# Designing a nanobody against a peptidase S24/S26A/S26B/S26C domain-containing protein

Target, from Eubacteriales: MCEVKKIKAAEMFPAVKEILGDGGRVWITVTGMSMYPFLREDEDCVELSPARIDTIKRGDIVLIQRVTGEYILHRVLRKEKDCFYIIGDAQRRIEGPLRAGQLIAAVTAVKRSNCRFACRNKLWKLLVAVWMNIIPLRRVIIKGLRFAARIRRAVVKPA

Starting nanobody, numbered sequentially along its chain: QVQLVESGGGLVQTGGSLRLSCAASGRDFGEYLMGWFRQAPGKEREFVSSIFWGRGRTFYANSVKGRFTISRDNAKNTVYLQMNSLKAEDTAVYYCAAVELSLESGEPTIRVKYWGQGTQVTVSS

Predicted starting complex, target first:
Amino acid sequence: MCEVKKIKAAEMFPAVKEILGDGGRVWITVTGMSMYPFLREDEDCVELSPARIDTIKRGDIVLIQRVTGEYILHRVLRKEKDCFYIIGDAQRRIEGPLRAGQLIAAVTAVKRSNCRFACRNKLWKLLVAVWMNIIPLRRVIIKGLRFAARIRRAVVKPA
Amino acid sequence: QVQLVESGGGLVQTGGSLRLSCAASGRDFGEYLMGWFRQAPGKEREFVSSIFWGRGRTFYANSVKGRFTISRDNAKNTVYLQMNSLKAEDTAVYYCAAVELSLESGEPTIRVKYWGQGTQVTVSS
């Protein structure tokens, strides 16, 4: 019975960048709620793969580094000639312009529980496409999903 | 059922060497980083070393760089920590850990998912 321990590891992300630069892949655990409902905090892991600005597309989930140093995992909203814009799935605020140098990786697979699925999955892509076209409705839908989840826990699970 | 079993601890003289082993069982750890932490008397448990899966890339706390070497045998699900040039400051209980890499408020973070029971390392003059 061990307490979860969190340790800052800023020095490990240069190694992540090296692995990606060599064509490798790295898994990270999803944290925060900005990619809800598609990525679940402390439940999902994502596979990071090499990415270039010329290969990413609207709807891809990307890892970027802000000029202030933070690493952010959000969905590509659109690309322009020399920059791109991102948005969290649980947000309506667009972030950008971002430059090619800020792009660290793209997410190519998600693992939830013991199930792994690729982001190229047809149903997944359909759900993403719908989600990206209903940004004004996101808050209502997310509130509904969270309310339903609370009710399910109260009714189905003991205590 | 996940188990991490450390071995190889003991008493050693300053300047000596010791090799710790951690056998992991109960599941495939290919998605986790494996690492070592230590807790000296009166101190908080601190990061020592970790190894990335698949590529063998390694990471060390500044206090042990150049003296400690982490390695992994993927076929045996076993992680090793070779400790050379040991100092009195290295005296601690050493814990094997299975860790996840994550981003906490935009910062890279190690989260310890599973802990071993620990093995005592004592460095004497």

All structures and binding effects described here are computed predictions, not measurements.

## Candidate 1

Problem: The starting nanobody is the first reference. In its CDR3, L103 rests on target F13, I28 and Y71, I110 on target A9 and M12, and V112 pairs backbones with target K5. What do L103A, I110R and V112Q do?

Solution: The candidate scores far below the reference, with no reliable pose. Shrinking one hydrophobic contact and putting charge into another probably both hurt.

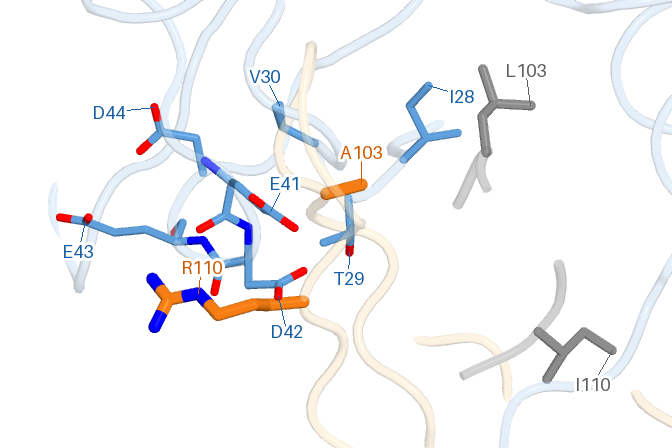
L103A and I110R overlaid on the earlier pose near target I28, T29 and D42, with old side chains gray, new ones orange and target residues blue. The close-ups each come from a single predicted structure, whose polar contacts are dashed; a bond that most other predictions lack is treated as absent in the text.

## Candidate 2

Problem: In CDR3, P108 touches target A10, F13 and Y71, while I110 touches A9 and M12. How do P108W and I110M fare?

Solution: Predicted affinity increases, making this the reference. W108 reaches target F13, V16, I28, L63 and Y71, M110 lies against I7 and M12, and both keep their backbone hydrogen bonds. Fuller coverage of this hydrophobic patch is the likely benefit.

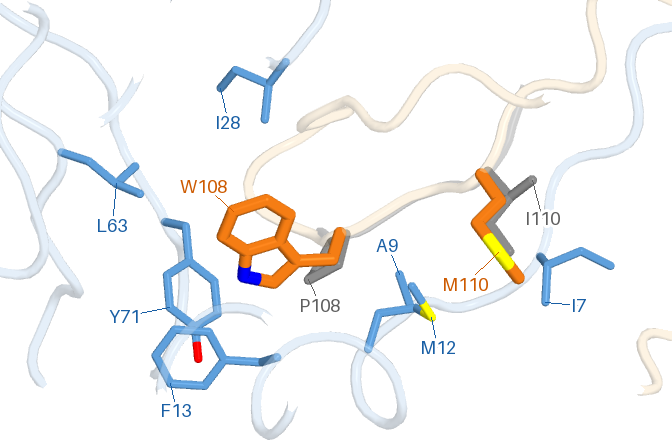
P108W and I110M with target I7, M12, F13, I28, L63 and Y71.

## Candidate 3

Problem: CDR1's R27 has no stable contact, while W108 covers the target's F13 patch and bonds to the A9 backbone. What follows from R27T and W108L?

Solution: The predicted effect is negative. T27 finds no partner, and L108 touches only target M12, losing the backbone bond. Leucine seems too small to replace the indole ring.

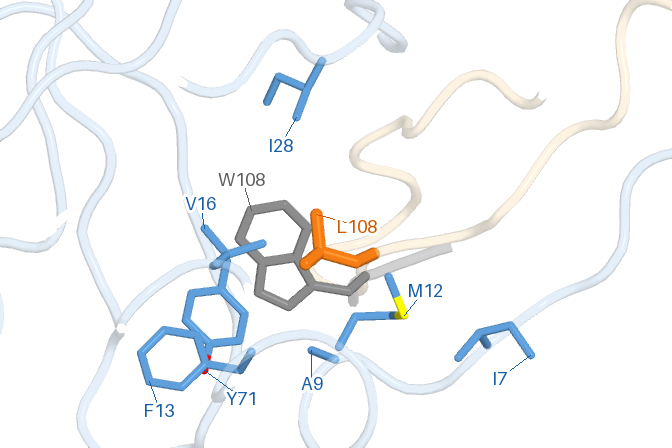
W108L with target A9, M12, F13 and Y71.

## Candidate 4

Problem: CDR2's F59 lies against target E11 and M12, CDR3's E104 against T31, and W108 against the F13 patch. What about F59K, E104S and W108L?

Solution: The candidate is much less likely to bind, by the model, and has no dependable pose. Removing two aromatic rings from largely nonpolar contacts is a plausible cause.

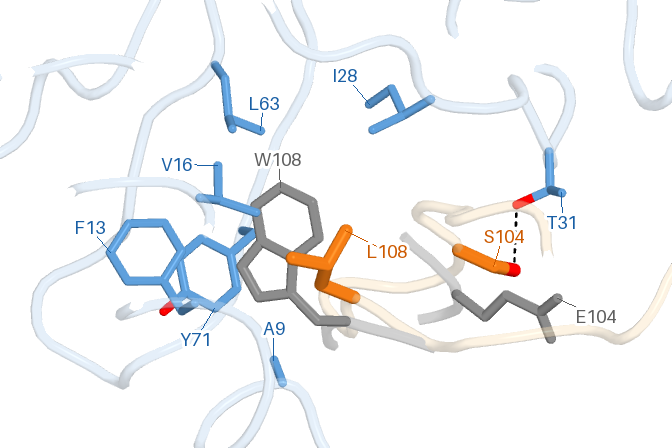
W108L and E104S with target F13, T31, L63 and Y71.

## Candidate 5

Problem: In CDR3, G106 pairs backbones with target Y71, and V112 grazes target E3, V4 and K5. How do G106L and V112Y compare?

Solution: They score far below the reference, and the model cannot place the binder confidently. Losing glycine's flexibility could distort the loop, or either larger side chain could crowd the target.

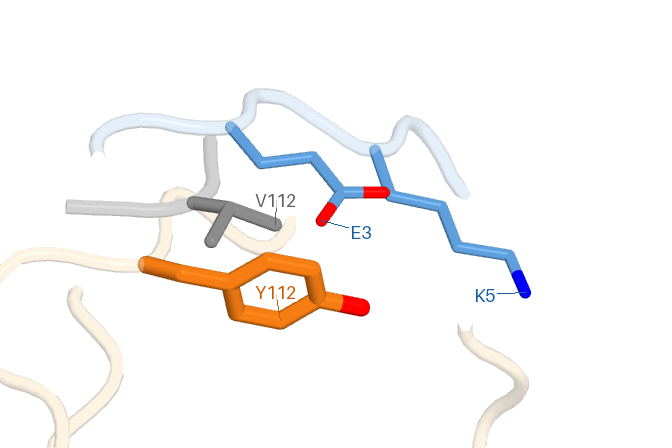
V112Y with target E3 and K5.

## Candidate 6

Problem: In CDR3, V99 has no stable contact, E100 hydrogen-bonds to target T29, and L103 touches I28 and Y71, with a backbone bond to T31. What do V99F, E100Q and L103P do?

Solution: The predicted effect is positive, and this becomes the reference. F99 reaches target M12, Q100 adds I28 and C45 while holding T29, and P103 keeps I28 and T31. Binder S102 gains hydrogen bonds to T29 and T31. Extra packing and a stiffer loop may both contribute.

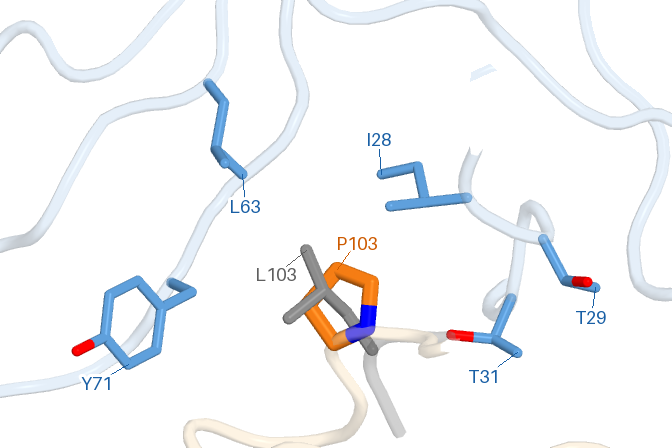
L103P with target I28, T29, T31 and Y71.

## Candidate 7

Problem: CDR2's R55 rests on target I19, and V112 skims the target's N-terminal stretch. What follows from R55N and V112I?

Solution: Predicted affinity is essentially unchanged, so the reference stays. N55 bonds to the target R25 backbone, and I112 engages K5 and I7. Losses at binder F99 and Q100 may offset these gains.

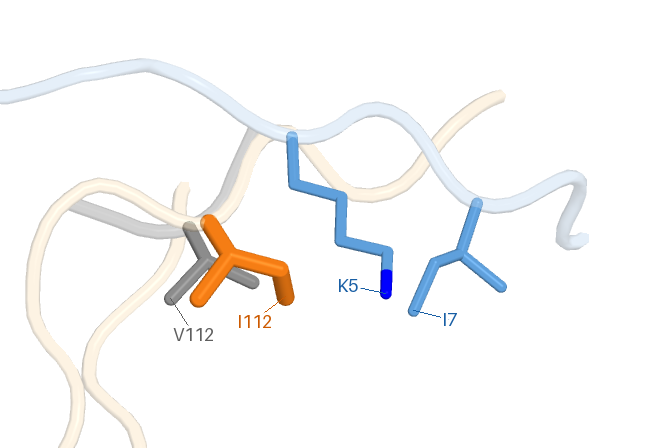
V112I with target K5 and I7.

## Candidate 8

Problem: In CDR3, F99 touches target M12, S102 hydrogen-bonds to T29 and T31, and E104 forms a salt bridge with K6. How do F99W, S102G and E104G fare?

Solution: The changes are expected to reduce affinity. W99 still meets target M12, but the glycines give up those polar interactions. They may also loosen the loop.

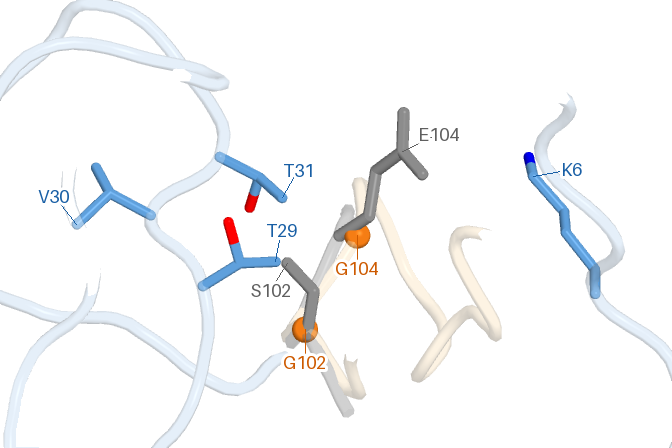
S102G and E104G with target K6, T29 and T31.

## Candidate 9

Problem: In CDR2, W53 has no lasting contact, R55 touches target I19, and R57 touches A15 and pairs with E18. What about W53S, R55G and R57K?

Solution: The candidate scores about level with the reference and is set aside. S53 and G55 make no stable contacts, but K57 keeps the salt bridge to target E18 and touches I19, perhaps covering for R55.

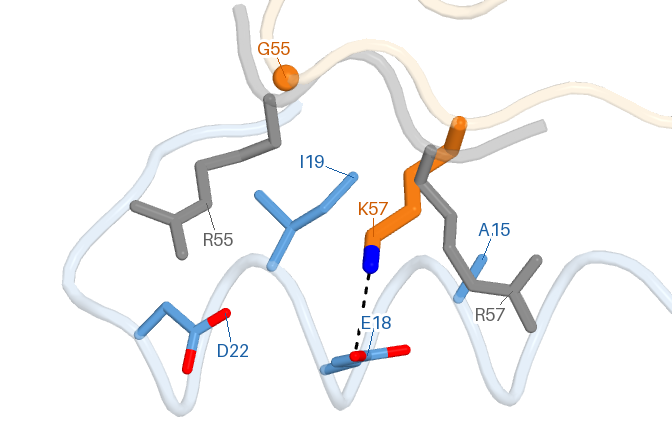
R57K and R55G with target A15, E18, I19 and D22.

## Candidate 10

Problem: CDR1's G30 brushes target W27, and CDR3's K113 touches and hydrogen-bonds to target T29. What do G30D and K113H do?

Solution: They are expected to enhance affinity, and the candidate becomes the reference. D30 forms a salt bridge with target R116, which binder D28 and E31 now also engage. H113 keeps the T29 bond and adds target C2. Matching an acidic CDR1 to a basic patch probably helps, though neither change is tested alone.

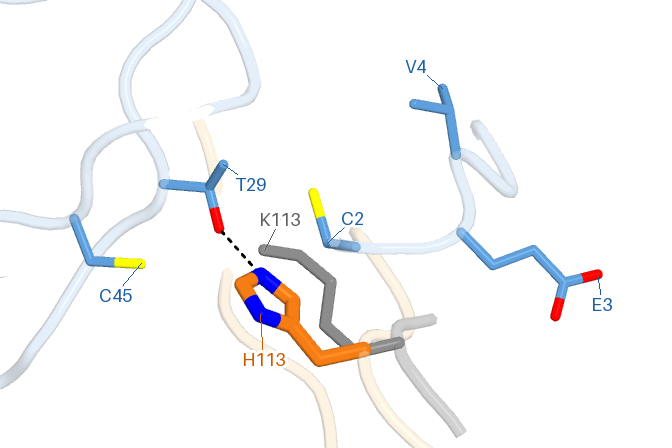
K113H with target C2, V4, T29 and C45.

## Candidate 11

Problem: Binder R57 lies over target P14 and A15 and pairs with E18, while E104 pairs with K6. What follows from R57I and E104D?

Solution: Predicted affinity decreases. D104 preserves its salt bridge, but I57 touches only target I19, and binder D28 loses its bridges to K111 and R116. The missing charge opposite E18 is a likely factor.

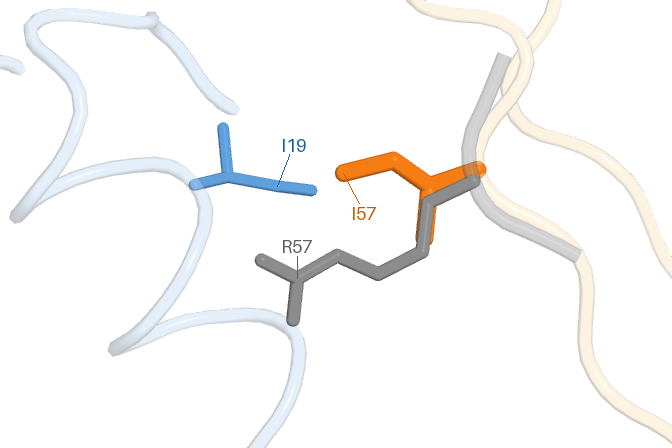
R57I near target I19, with the old binder laid onto the new pose.

## Candidate 12

Problem: Binder R57 pairs with target E18, and CDR3's E107 rests on target K8. How do R57I and E107T compare?

Solution: This candidate scores below the reference. T107 only grazes target Y71, I57 again trades E18 for I19, and binder D28 again loses its bridges. The repeated pattern points to R57I, the shared change.

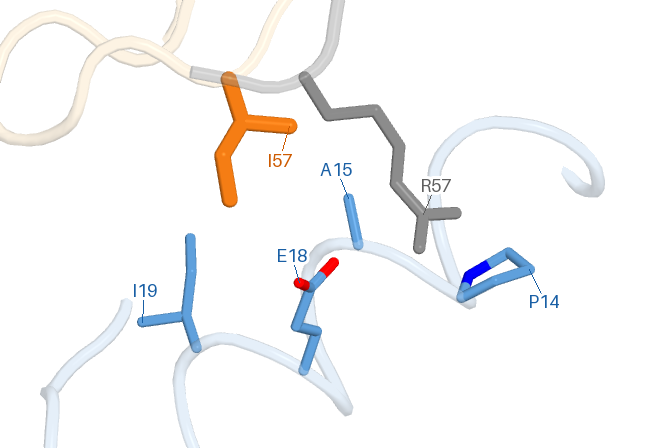
R57I with target P14, A15, E18 and I19.

## Candidate 13

Problem: In CDR3, S105 pairs backbones with target Y71, E107 touches K8, and T109 skims I7, K8 and A9. What about S105G, E107S and T109R?

Solution: The predicted effect is neutral, and the reference stays. G105 retains the backbone bond, S107 leaves target K8, and R109 reaches K6. The original side chains appear to contribute little.

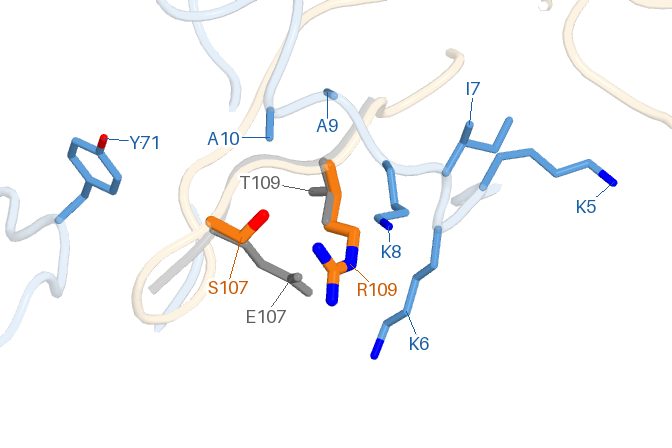
T109R and E107S with target K6, K8, A10 and Y71.

## Candidate 14

Problem: In CDR3, L101 touches target M12 and P103 touches I28 and Y71, while their backbones bond to T29 and T31, respectively. What do L101R and P103R do?

Solution: The candidate is far less likely to bind, by the model, and no convincing pose emerges. Long, charged side chains probably fit poorly against this hydrophobic surface.

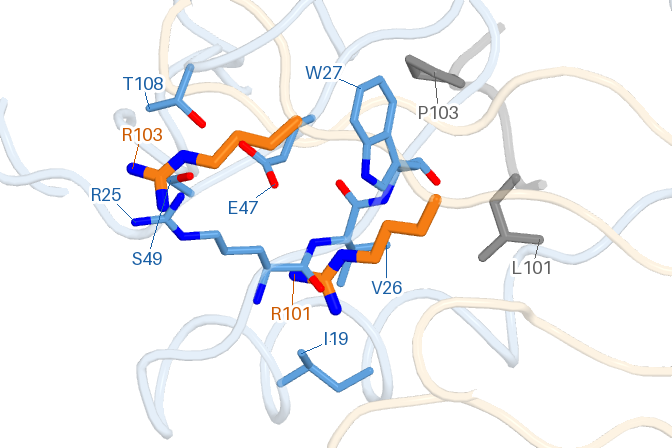
P103R and L101R overlaid on the earlier pose near target I19, R25, W27 and E47.

## Candidate 15

Problem: CDR2's G56 has no stable contact, and S102 hydrogen-bonds to the target T29 backbone. How do G56D and S102A fare?

Solution: Predicted affinity holds steady, so neither change is kept. D56 finds no partner, and A102 rests against target T29. The serine hydroxyl seems dispensable.

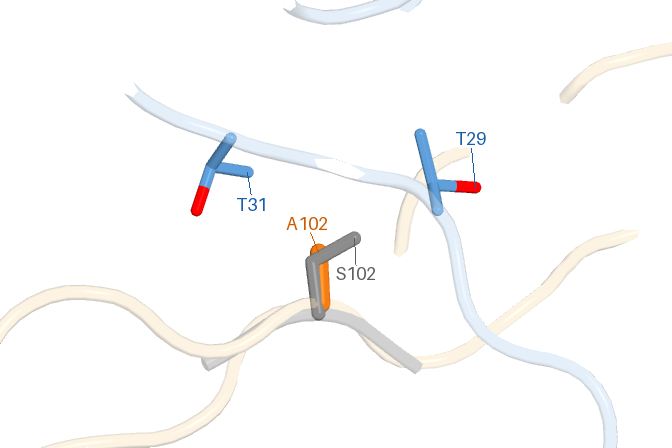
S102A with target T29 and T31.

## Candidate 16

Problem: Binder R27 bonds to the target N114 backbone, L101 touches M12 and pairs backbones with T29, and H113 contacts C2 and T29. What follows from R27Y, L101T and H113Y?

Solution: The predicted effect is strongly negative. Yet Y27 bonds to target K111 and N114, T101 keeps both contacts, and Y113 touches V4 while holding T29. Binder D28, F47 and F52 lose some packing, but the contacts do not explain so large a drop.

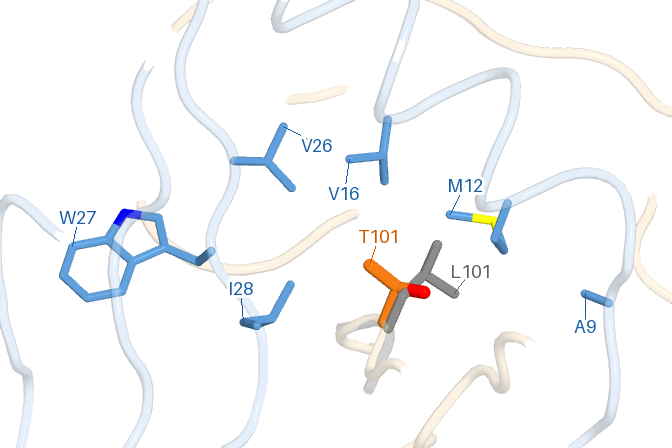
L101T with target M12, V16, W27 and I28.

## Candidate 17

Problem: Binder R57 contacts target P14, A15 and E18, and S102 bonds to T29. M110 touches target I7, A9 and M12 and pairs backbones with I7. What about R57K, S102A and M110I?

Solution: Predicted affinity decreases. K57 keeps only its salt bridge, A102 rests on target T29, I110 retains only M12, and binder D28 loses its bridges. Since R57K and S102A each appear in neutral candidates, M110I is the likeliest cause.

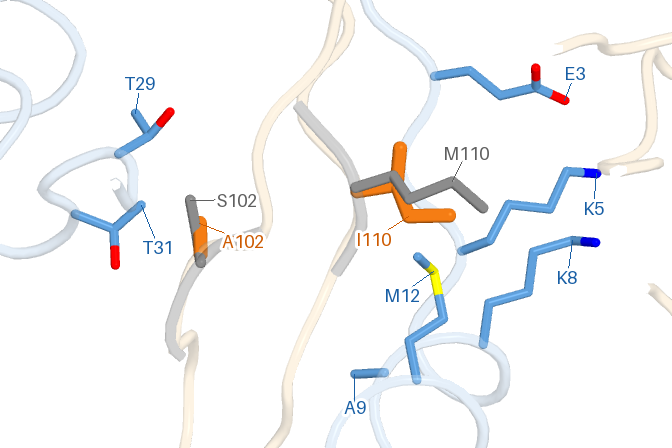
M110I and S102A with target A9, M12, T29 and T31.

## What the target wants from a binder

Candidate 10 is the best design and scores far above the start, with a confidently predicted interface. It carries G30D, V99F, E100Q, L103P, P108W, I110M and K113H.

Final sequence: QVQLVESGGGLVQTGGSLRLSCAASGRDFDEYLMGWFRQAPGKEREFVSSIFWGRGRTFYANSVKGRFTISRDNAKNTVYLQMNSLKAEDTAVYYCAAFQLSPESGEWTMRVHYWGQGTQVTVSS

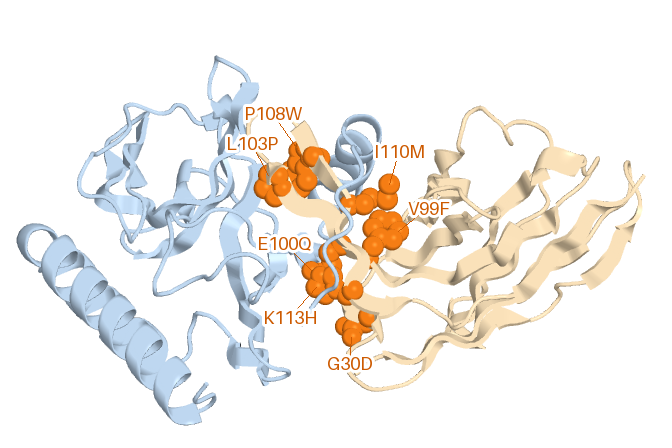
The final complex, with the target pale blue, the binder pale orange and side chains that differ from the start as orange spheres.

The predictions favor a CDR3 that covers the target's hydrophobic surface while hydrogen-bonding to its backbone. That means a large aromatic at binder 108 against target F13, L63 and Y71, methionine at 110 against I7, A9 and M12, leucine at 101 against M12, and proline at 103 against I28 and Y71. Binder Q100 and H113 supply hydrogen bonds to target T29.

Around this core, they favor complementary charges: acidic binder residues at 28, 30 and 31 facing target K111 and R116, a basic residue at 57 facing E18, and probably an acid at 104 facing K6. Binder positions 53, 55, 56, 105 and 109 appear more forgiving.

Judging mostly from combined changes, the predictions discourage shrinking binder W108, placing arginine at 101, 103 or 110, removing the charge at 57, and putting glycines at both 102 and 104. Leucine at 106 together with tyrosine at 112 is also disfavored.